Our target was a cupin domain-containing protein from Micrococcales, and the site was a surface of strands and adjoining loops on that domain.

The target's sequence: MSETKLKKLSVQRKDELPMAPGQTQNAKRYSGVSKENTAVKDLWFGKVVTGPGEISDAHHHGEAETGGYVFKGHGFIRFGERYEEIVTMEEGDFVYVPPFVPHIEGNLSHTEELIWLTTRNPDNIV

We began with this 65-residue minibinder: DLTPEEEKRFKPLKKKLFERYKKGELSASDAYNEIKANGLDKVAMEALVYFTDYALKNGLKMPVV

Modelled complex:
Amino acid sequence: MSETKLKKLSVQRKDELPMAPGQTQNAKRYSGVSKENTAVKDLWFGKVVTGPGEISDAHHHGEAETGGYVFKGHGFIRFGERYEEIVTMEEGDFVYVPPFVPHIEGNLSHTEELIWLTTRNPDNIV
Amino acid sequence: DLTPEEEKRFKPLKKKLFERYKKGELSASDAYNEIKANGLDKVAMEALVYFTDYALKNGLKMPVV
């Protein structure tokens, strides 16, 4: 197999992003850079939109390390053995979610959408 | 703390939602939302945690999302 050919850049258009189906009823998750739509080896990068007042079920991200960034709105994440720990996040804040840590995230606003930009390594989005 | 009136409403509501949860008819976060819709915000998270803990103790795996 020849390695003389340079790999190419690719652009994922905002109106053509796959949405991850069936994960939770409270979040719409769009794959920007993923195994589904690019030649990515390991990373996932996408957008999660959570409606006003909504929360997720308790879950974790498996082996993946996750970085999150609040693009719009006001978010919270609960964690700890009984979900007693809470962090709140404003626009521009970043969060690191370690592998296998159970958490619940949600939208603090009752009137505005919450938009996260998130990345994972490895891409274990279904 | 719940008032006596709230307590009278919460116990049967939690039981009803829990039976539906065990049947797979709603998620723990669905139950949370319904408890909040009944004016029982104070205990909605407690119920979500209770339902989740029950599932894990009975052999269900924490979802990977």
């Amino acid at each position: 197999m020849s390695e003389t050919k340079l790999k190419k850049l690719s652009v994922q258009r905002k109106d053509e992003l796959p949405m991850a189906p069936g994960q939770t009823q409270n979040a719409k998750r769009y794959s920007g850079v993923s195994k589904e739509n690019t030649a990515v080896k390991d990373l996932w990068f996408g957008k999660v939109v959570t409606g006003p007042g909504e929360i997720s079920d308790a879950h974790h991200h498996g082996e993946a390390e996750t970085g999150g960034y609040v693009f719009k709105g006001h978010g919270f994440i609960r964690f700890g053995e009984r979900y007693e720990e809470i962090v709140t996040m404003e626009e521009g804040d970043f969060v690191y979610v370690p592998p296998f840590v159970p958490h619940i995230e949600g939208n603090l606003s009752h009137t505005e959408e919450l938009i996260w930009l998130t990345t994972r390594n490895p891409d274990n989005i279904v | 703390d719940l008032t006596p009136e709230e307590e009278k409403r919460f116990k049967p509501l939690k039981k009803k939602l829990f039976e539906r949860y065990k049947k797979g008819e709603l998620s723990a976060s669905d139950a949370y939302n319904e408890i909040k819709a009944n004016g029982l915000d104070k205990v909605a998270m407690e119920a979500l945690v209770y339902f989740t803990d029950y599932a894990l103790k009975n052999g269900l795996k924490m979802p990977v999302v």

Its second helix lay against the target's Ile55 and Asp57, its third against Arg78, Tyr83 and Ile104, and its tail ran along the target loop around His60. All the structures and binding outcomes here were computed, not measured.

## Round 1: D53E/L56R

The D53E/L56R variant was predicted to lose a great deal of affinity. Neither Asp53 nor Leu56, on the binder's third helix, had held a steady target contact. With longer, charged side chains there, no reliable complex emerged, so the contacts offered no explanation.

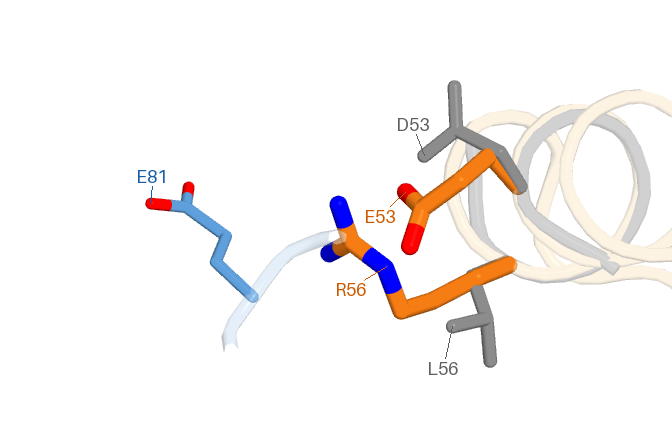
D53E/L56R laid onto the earlier pose near the target's Glu81, with old side chains gray, new ones orange and target residues blue. Each close-up shows one of several predicted models, with close polar atoms joined by dashes; the description keeps to bonds found in a majority of the models.

## Round 2: T52S

T52S seemed to hurt predicted binding. The binder's Thr52, on the same helix, had only brushed the target's Ala58. Serine kept the hydroxyl and dropped a methyl group, yet this small change left the binder's placement uncertain.

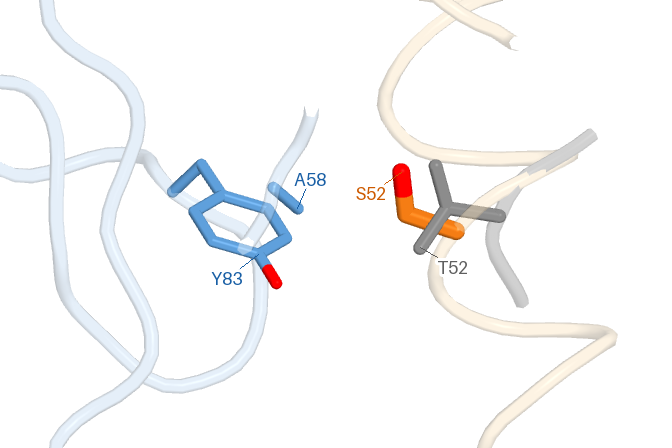
T52S beside the target's Ala58 and Tyr83.

## Round 3: L26I/T52S/D53E

L26I/T52S/D53E yielded a binder expected to grip about as firmly as the best design so far. Its Ser52 rested on the target's Tyr83 and its Glu53 on Arg82, while loop position 26 still made no steady contact. The binder's Val49, however, traded the target's Tyr83 for Arg78. The interface had rearranged without a net gain, and we kept the starting design.

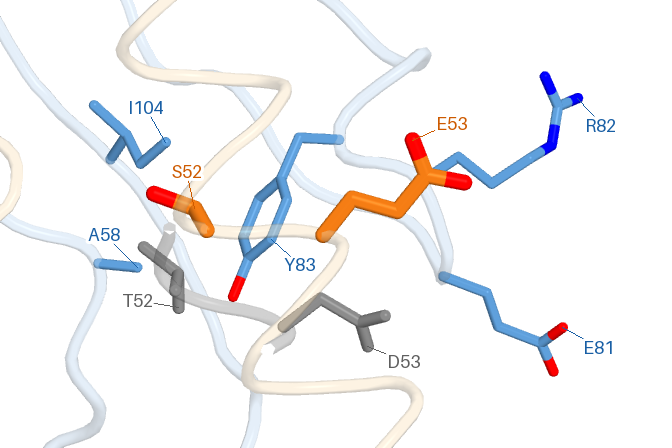
T52S and D53E with the target's Ala58, Arg82 and Tyr83.

## Round 4: V65K

Given V65K, the binder was expected to bind far worse. Its terminal Val65 had nestled against the target's Gln23 and His59, with backbone hydrogen bonds to His60 and Arg120. Lysine gave no dependable pose, perhaps because a long, positive side chain was a poor fit so near the target's arginine.

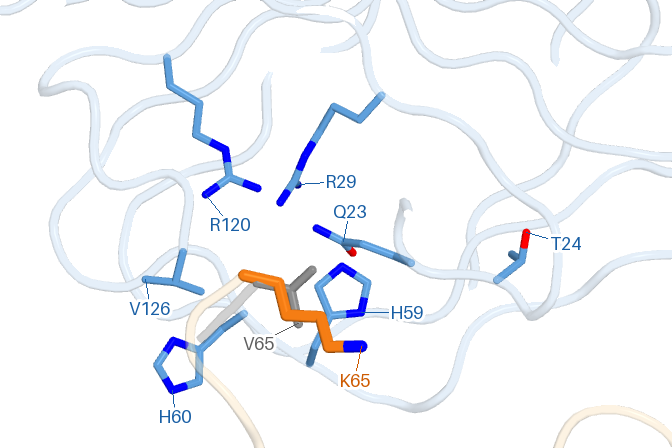
V65K among the target's Gln23, His59, His60 and Arg120.

## Round 5: A28K/V49R

With A28K/V49R, the modelled interaction suffered badly. The binder's Ala28, on the second helix, had grazed the target's Asp57, and its Val49 had leaned on Tyr83. The variant found no convincing placement. Two long, positive side chains may have crowded the interface, though either could have been responsible.

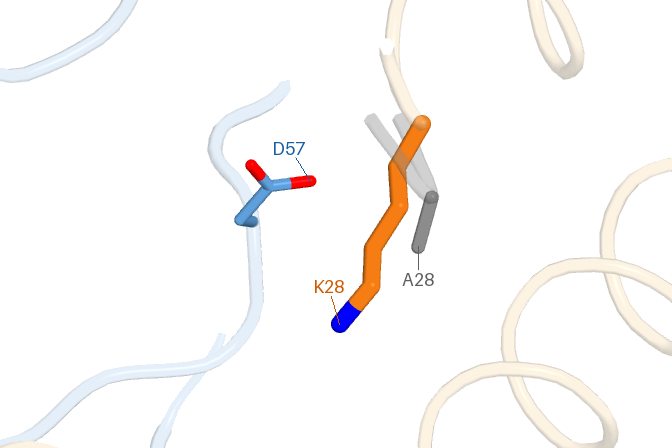
A28K laid onto the earlier pose beside the target's Asp57.

## Round 6: S27K/N33Y/M62H

The S27K/N33Y/M62H variant's affinity was estimated to be lower than that of the best design so far, and its pose was uncertain. The binder's Ser27 and Asn33 had made only glancing contacts, but its Met62 had lain against the target's Ala58, His59, His60 and Pro102. Replacing that flexible, nonpolar side chain with a polar ring was a plausible cause, though never tested alone.

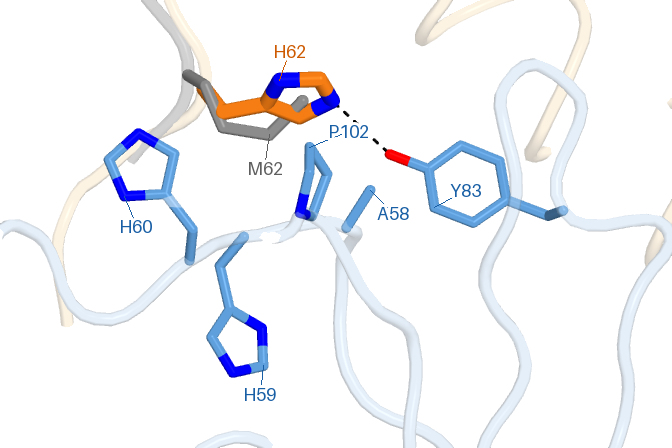
M62H near the target's Ala58, His59, His60 and Pro102.

## Round 7: L56R

The L56R variant was predicted to lose affinity. The binder's Leu56 had no steady target contact to give up, and arginine produced no trustworthy pose, so the reason stayed unclear.

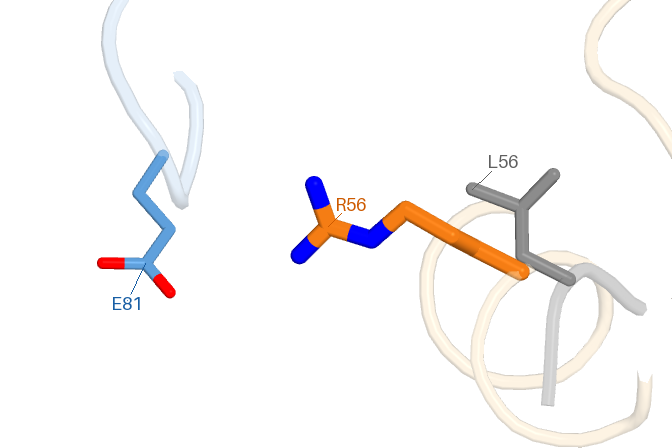
L56R near the target's Glu81.

## Round 8: A28L/N33D/K36Q

A28L/N33D/K36Q seemed to hurt predicted binding severely. All three sat on the binder's second helix, where Ala28 had skimmed the target's Asp57, and Asn33 and Lys36 its Gly53. Added bulk or the shift toward negative charge could have mattered, but without a reliable pose we could not tell.

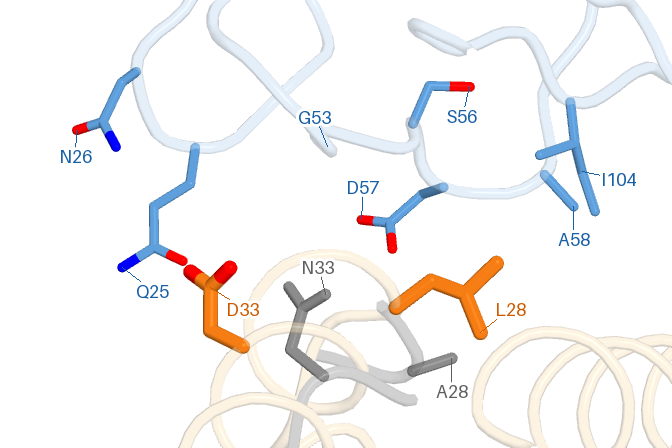
A28L and N33D near the target's Gln25, Gly53 and Asp57.

## Round 9: L48A/T52S/L56R

L48A/T52S/L56R yielded a binder predicted to grip more firmly, and it became the best design so far. The binder's Leu48 had rested on the target's Ile104, whereas Ala48 just grazed Ile55. Its Ser52 moved onto the target's Tyr83, and its Arg56 lay against Glu81, hydrogen-bonding to that residue's backbone. The binder's Ser27, Tyr32 and Asn33 also gained hydrogen bonds.

Remember that T52S and L56R had each fared worse alone. Perhaps trimming Leu48 let the helix settle where serine and arginine could be useful, but the gain belonged to the three changes together.

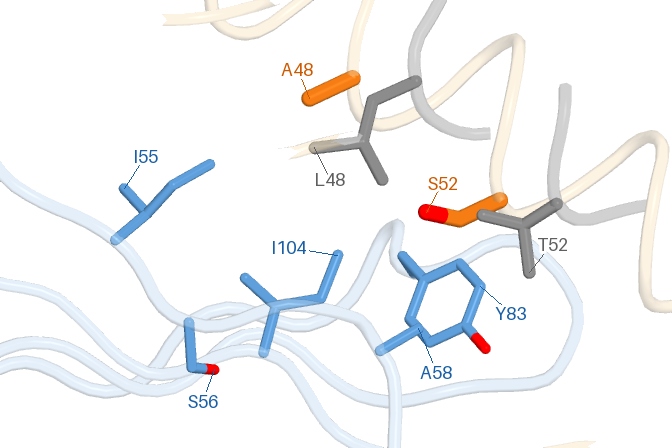
T52S and L48A with the target's Ile55, Tyr83 and Ile104.

## Round 10: V49T/V64P

Given V49T/V64P, the binder was expected to bind much worse than the new best design. Its Val49 had packed against the target's Arg78 and Tyr83, and its Val64 against His60 and His61. No clear pose survived. Threonine may have been too polar for that patch, or proline may have bent the tail away from its backbone partners.

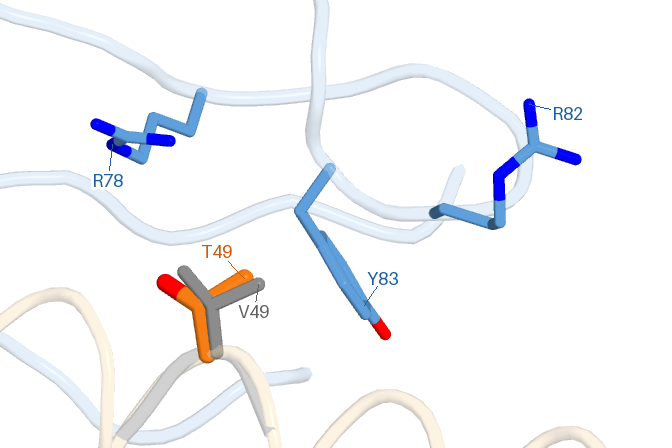
V49T laid onto the earlier pose near the target's Arg78, Arg82 and Tyr83.

## Round 11: R56I

With R56I, the modelled interaction suffered heavily, and the binder lost its well-defined position. Isoleucine could not replace the hydrogen bond from its Arg56 to the target's Glu81 backbone, nor offer that acidic residue a positive charge. In this setting, arginine's reach and polar tip apparently mattered.

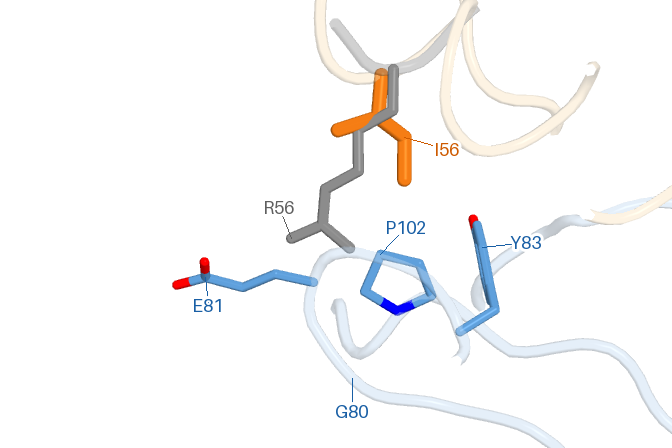
R56I beside the target's Gly80, Glu81, Tyr83 and Pro102.

## Round 12: K36Q/R56I/P63D

The affinity of K36Q/R56I/P63D was estimated to be far below that of the best design so far, again with no settled pose. The binder's Lys36 had hydrogen-bonded to the target's Gly53 backbone, and its Pro63 had paired backbones with His60. Since R56I alone had been so costly, we learned little about the other two changes.

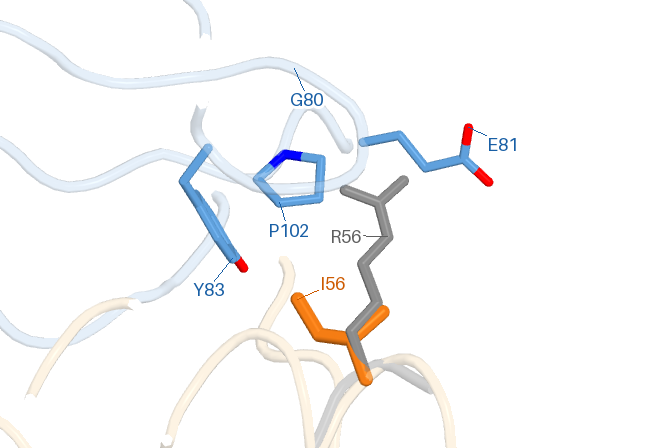
R56I laid onto the earlier pose near the target's Gly80, Glu81 and Tyr83.

## Round 13: S52N

The S52N variant was predicted to lose much of its affinity. The binder's Ser52 had sat against the target's Tyr83, but asparagine contacted Ala58 instead. The binder's Arg56 came close to the target's like-charged Arg82, and its Val64 lost contact with His60. The larger side chain probably nudged the helix out of place.

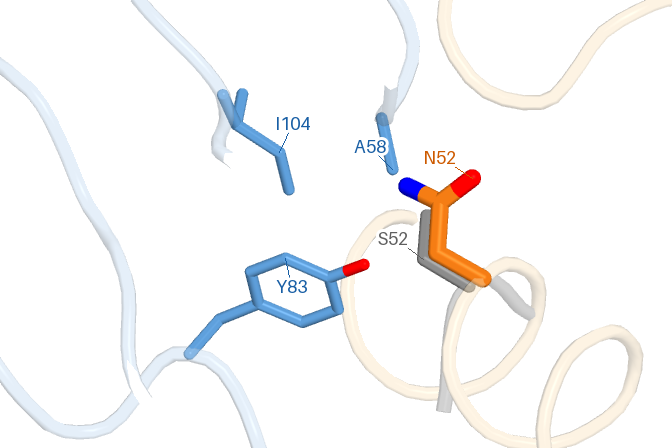
S52N with the target's Ala58, Tyr83 and Ile104.

## Round 14: D53E

D53E seemed to help predicted binding, and we carried it forward. Both aspartate and glutamate lay against the target's Arg82, while the binder's Val49 lost its contact with Tyr83, so the contacts did not explain the gain. Glutamate's extra reach or greater comfort in a helix may have helped, though it had brought no gain in the combinations of rounds 1 and 3.

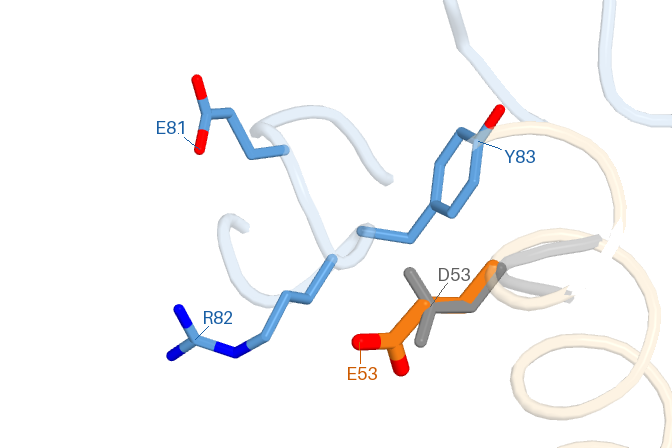
D53E beside the target's Glu81, Arg82 and Tyr83.

## Round 15: M45E

M45E yielded a binder expected to grip far less firmly, with no credible pose. The binder's Met45, on the third helix, had covered the target's Ile55, Phe76 and Arg78. Even with an arginine nearby, burying a carboxylate against that largely nonpolar patch was probably too costly.

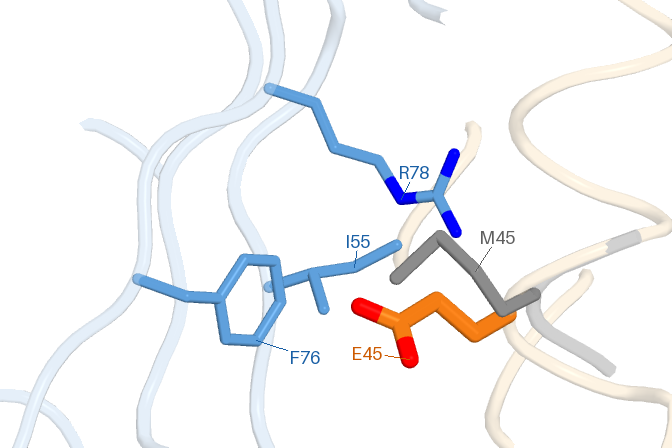
M45E laid onto the earlier pose against the target's Ile55, Phe76 and Arg78.

## Round 16: Y21F/Y50E

Given Y21F/Y50E, the binder was expected to bind better, and we kept both changes. Neither position, on its first and third helices respectively, had steady target contact before or after. The binder's Asn33 switched its hydrogen bond from the target's Glu54 to Gln25. The benefit was presumably indirect and could not be assigned to either change.

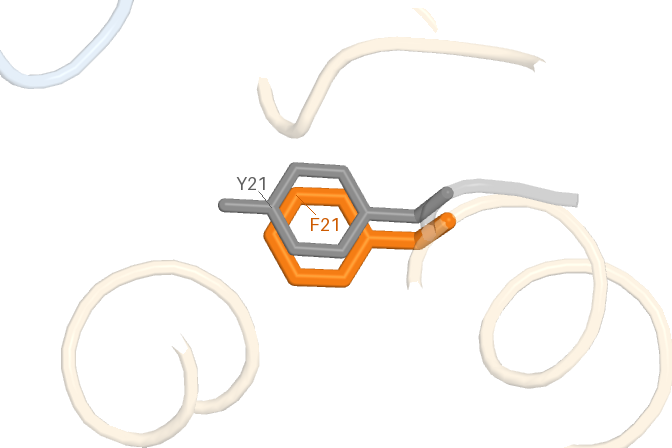
Y21F, with no target residue close enough to be drawn.

## What the predictions favored

The best design overall carried Y21F/L48A/Y50E/T52S/D53E/L56R. It had a confidently modelled interface and far better predicted binding than the start.

Its sequence: DLTPEEEKRFKPLKKKLFERFKKGELSASDAYNEIKANGLDKVAMEAAVEFSEYARKNGLKMPVV

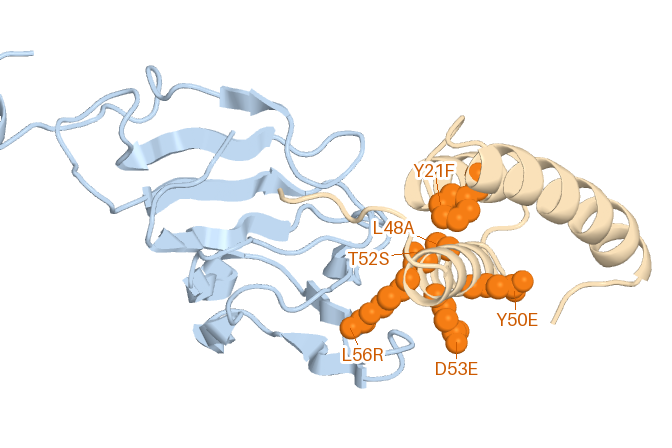
The whole final complex, with the target pale blue, the binder pale orange and side chains differing from the start as orange spheres.

So what did this target want? On the binder's third helix, the predictions favored nonpolar Met45 over the target's Ile55, Phe76 and Arg78, small Ser52 against Tyr83, acidic Glu53 by Arg82, and long, hydrogen-bonding Arg56 reaching the Gly80 and Glu81 backbone. The serine and arginine paid off only when introduced together with small Ala48.

Two other regions completed the modelled grip. The binder's Ser27, Ala28 and Ser29 hydrogen-bonded to the target's Asp57, and its Tyr32 and Lys36 to Gly53. Its tail paired backbones with the target's His60, with nonpolar Met62, Val64 and Val65 packed alongside.

The predictions argued against glutamate at binder position 45, lysine at 65, and, once the third helix had settled, asparagine at 52 or isoleucine at 56. Bulk at 28, polarity at 49 or 62, and proline at 64 also looked unfavorable, but were only tried alongside other changes.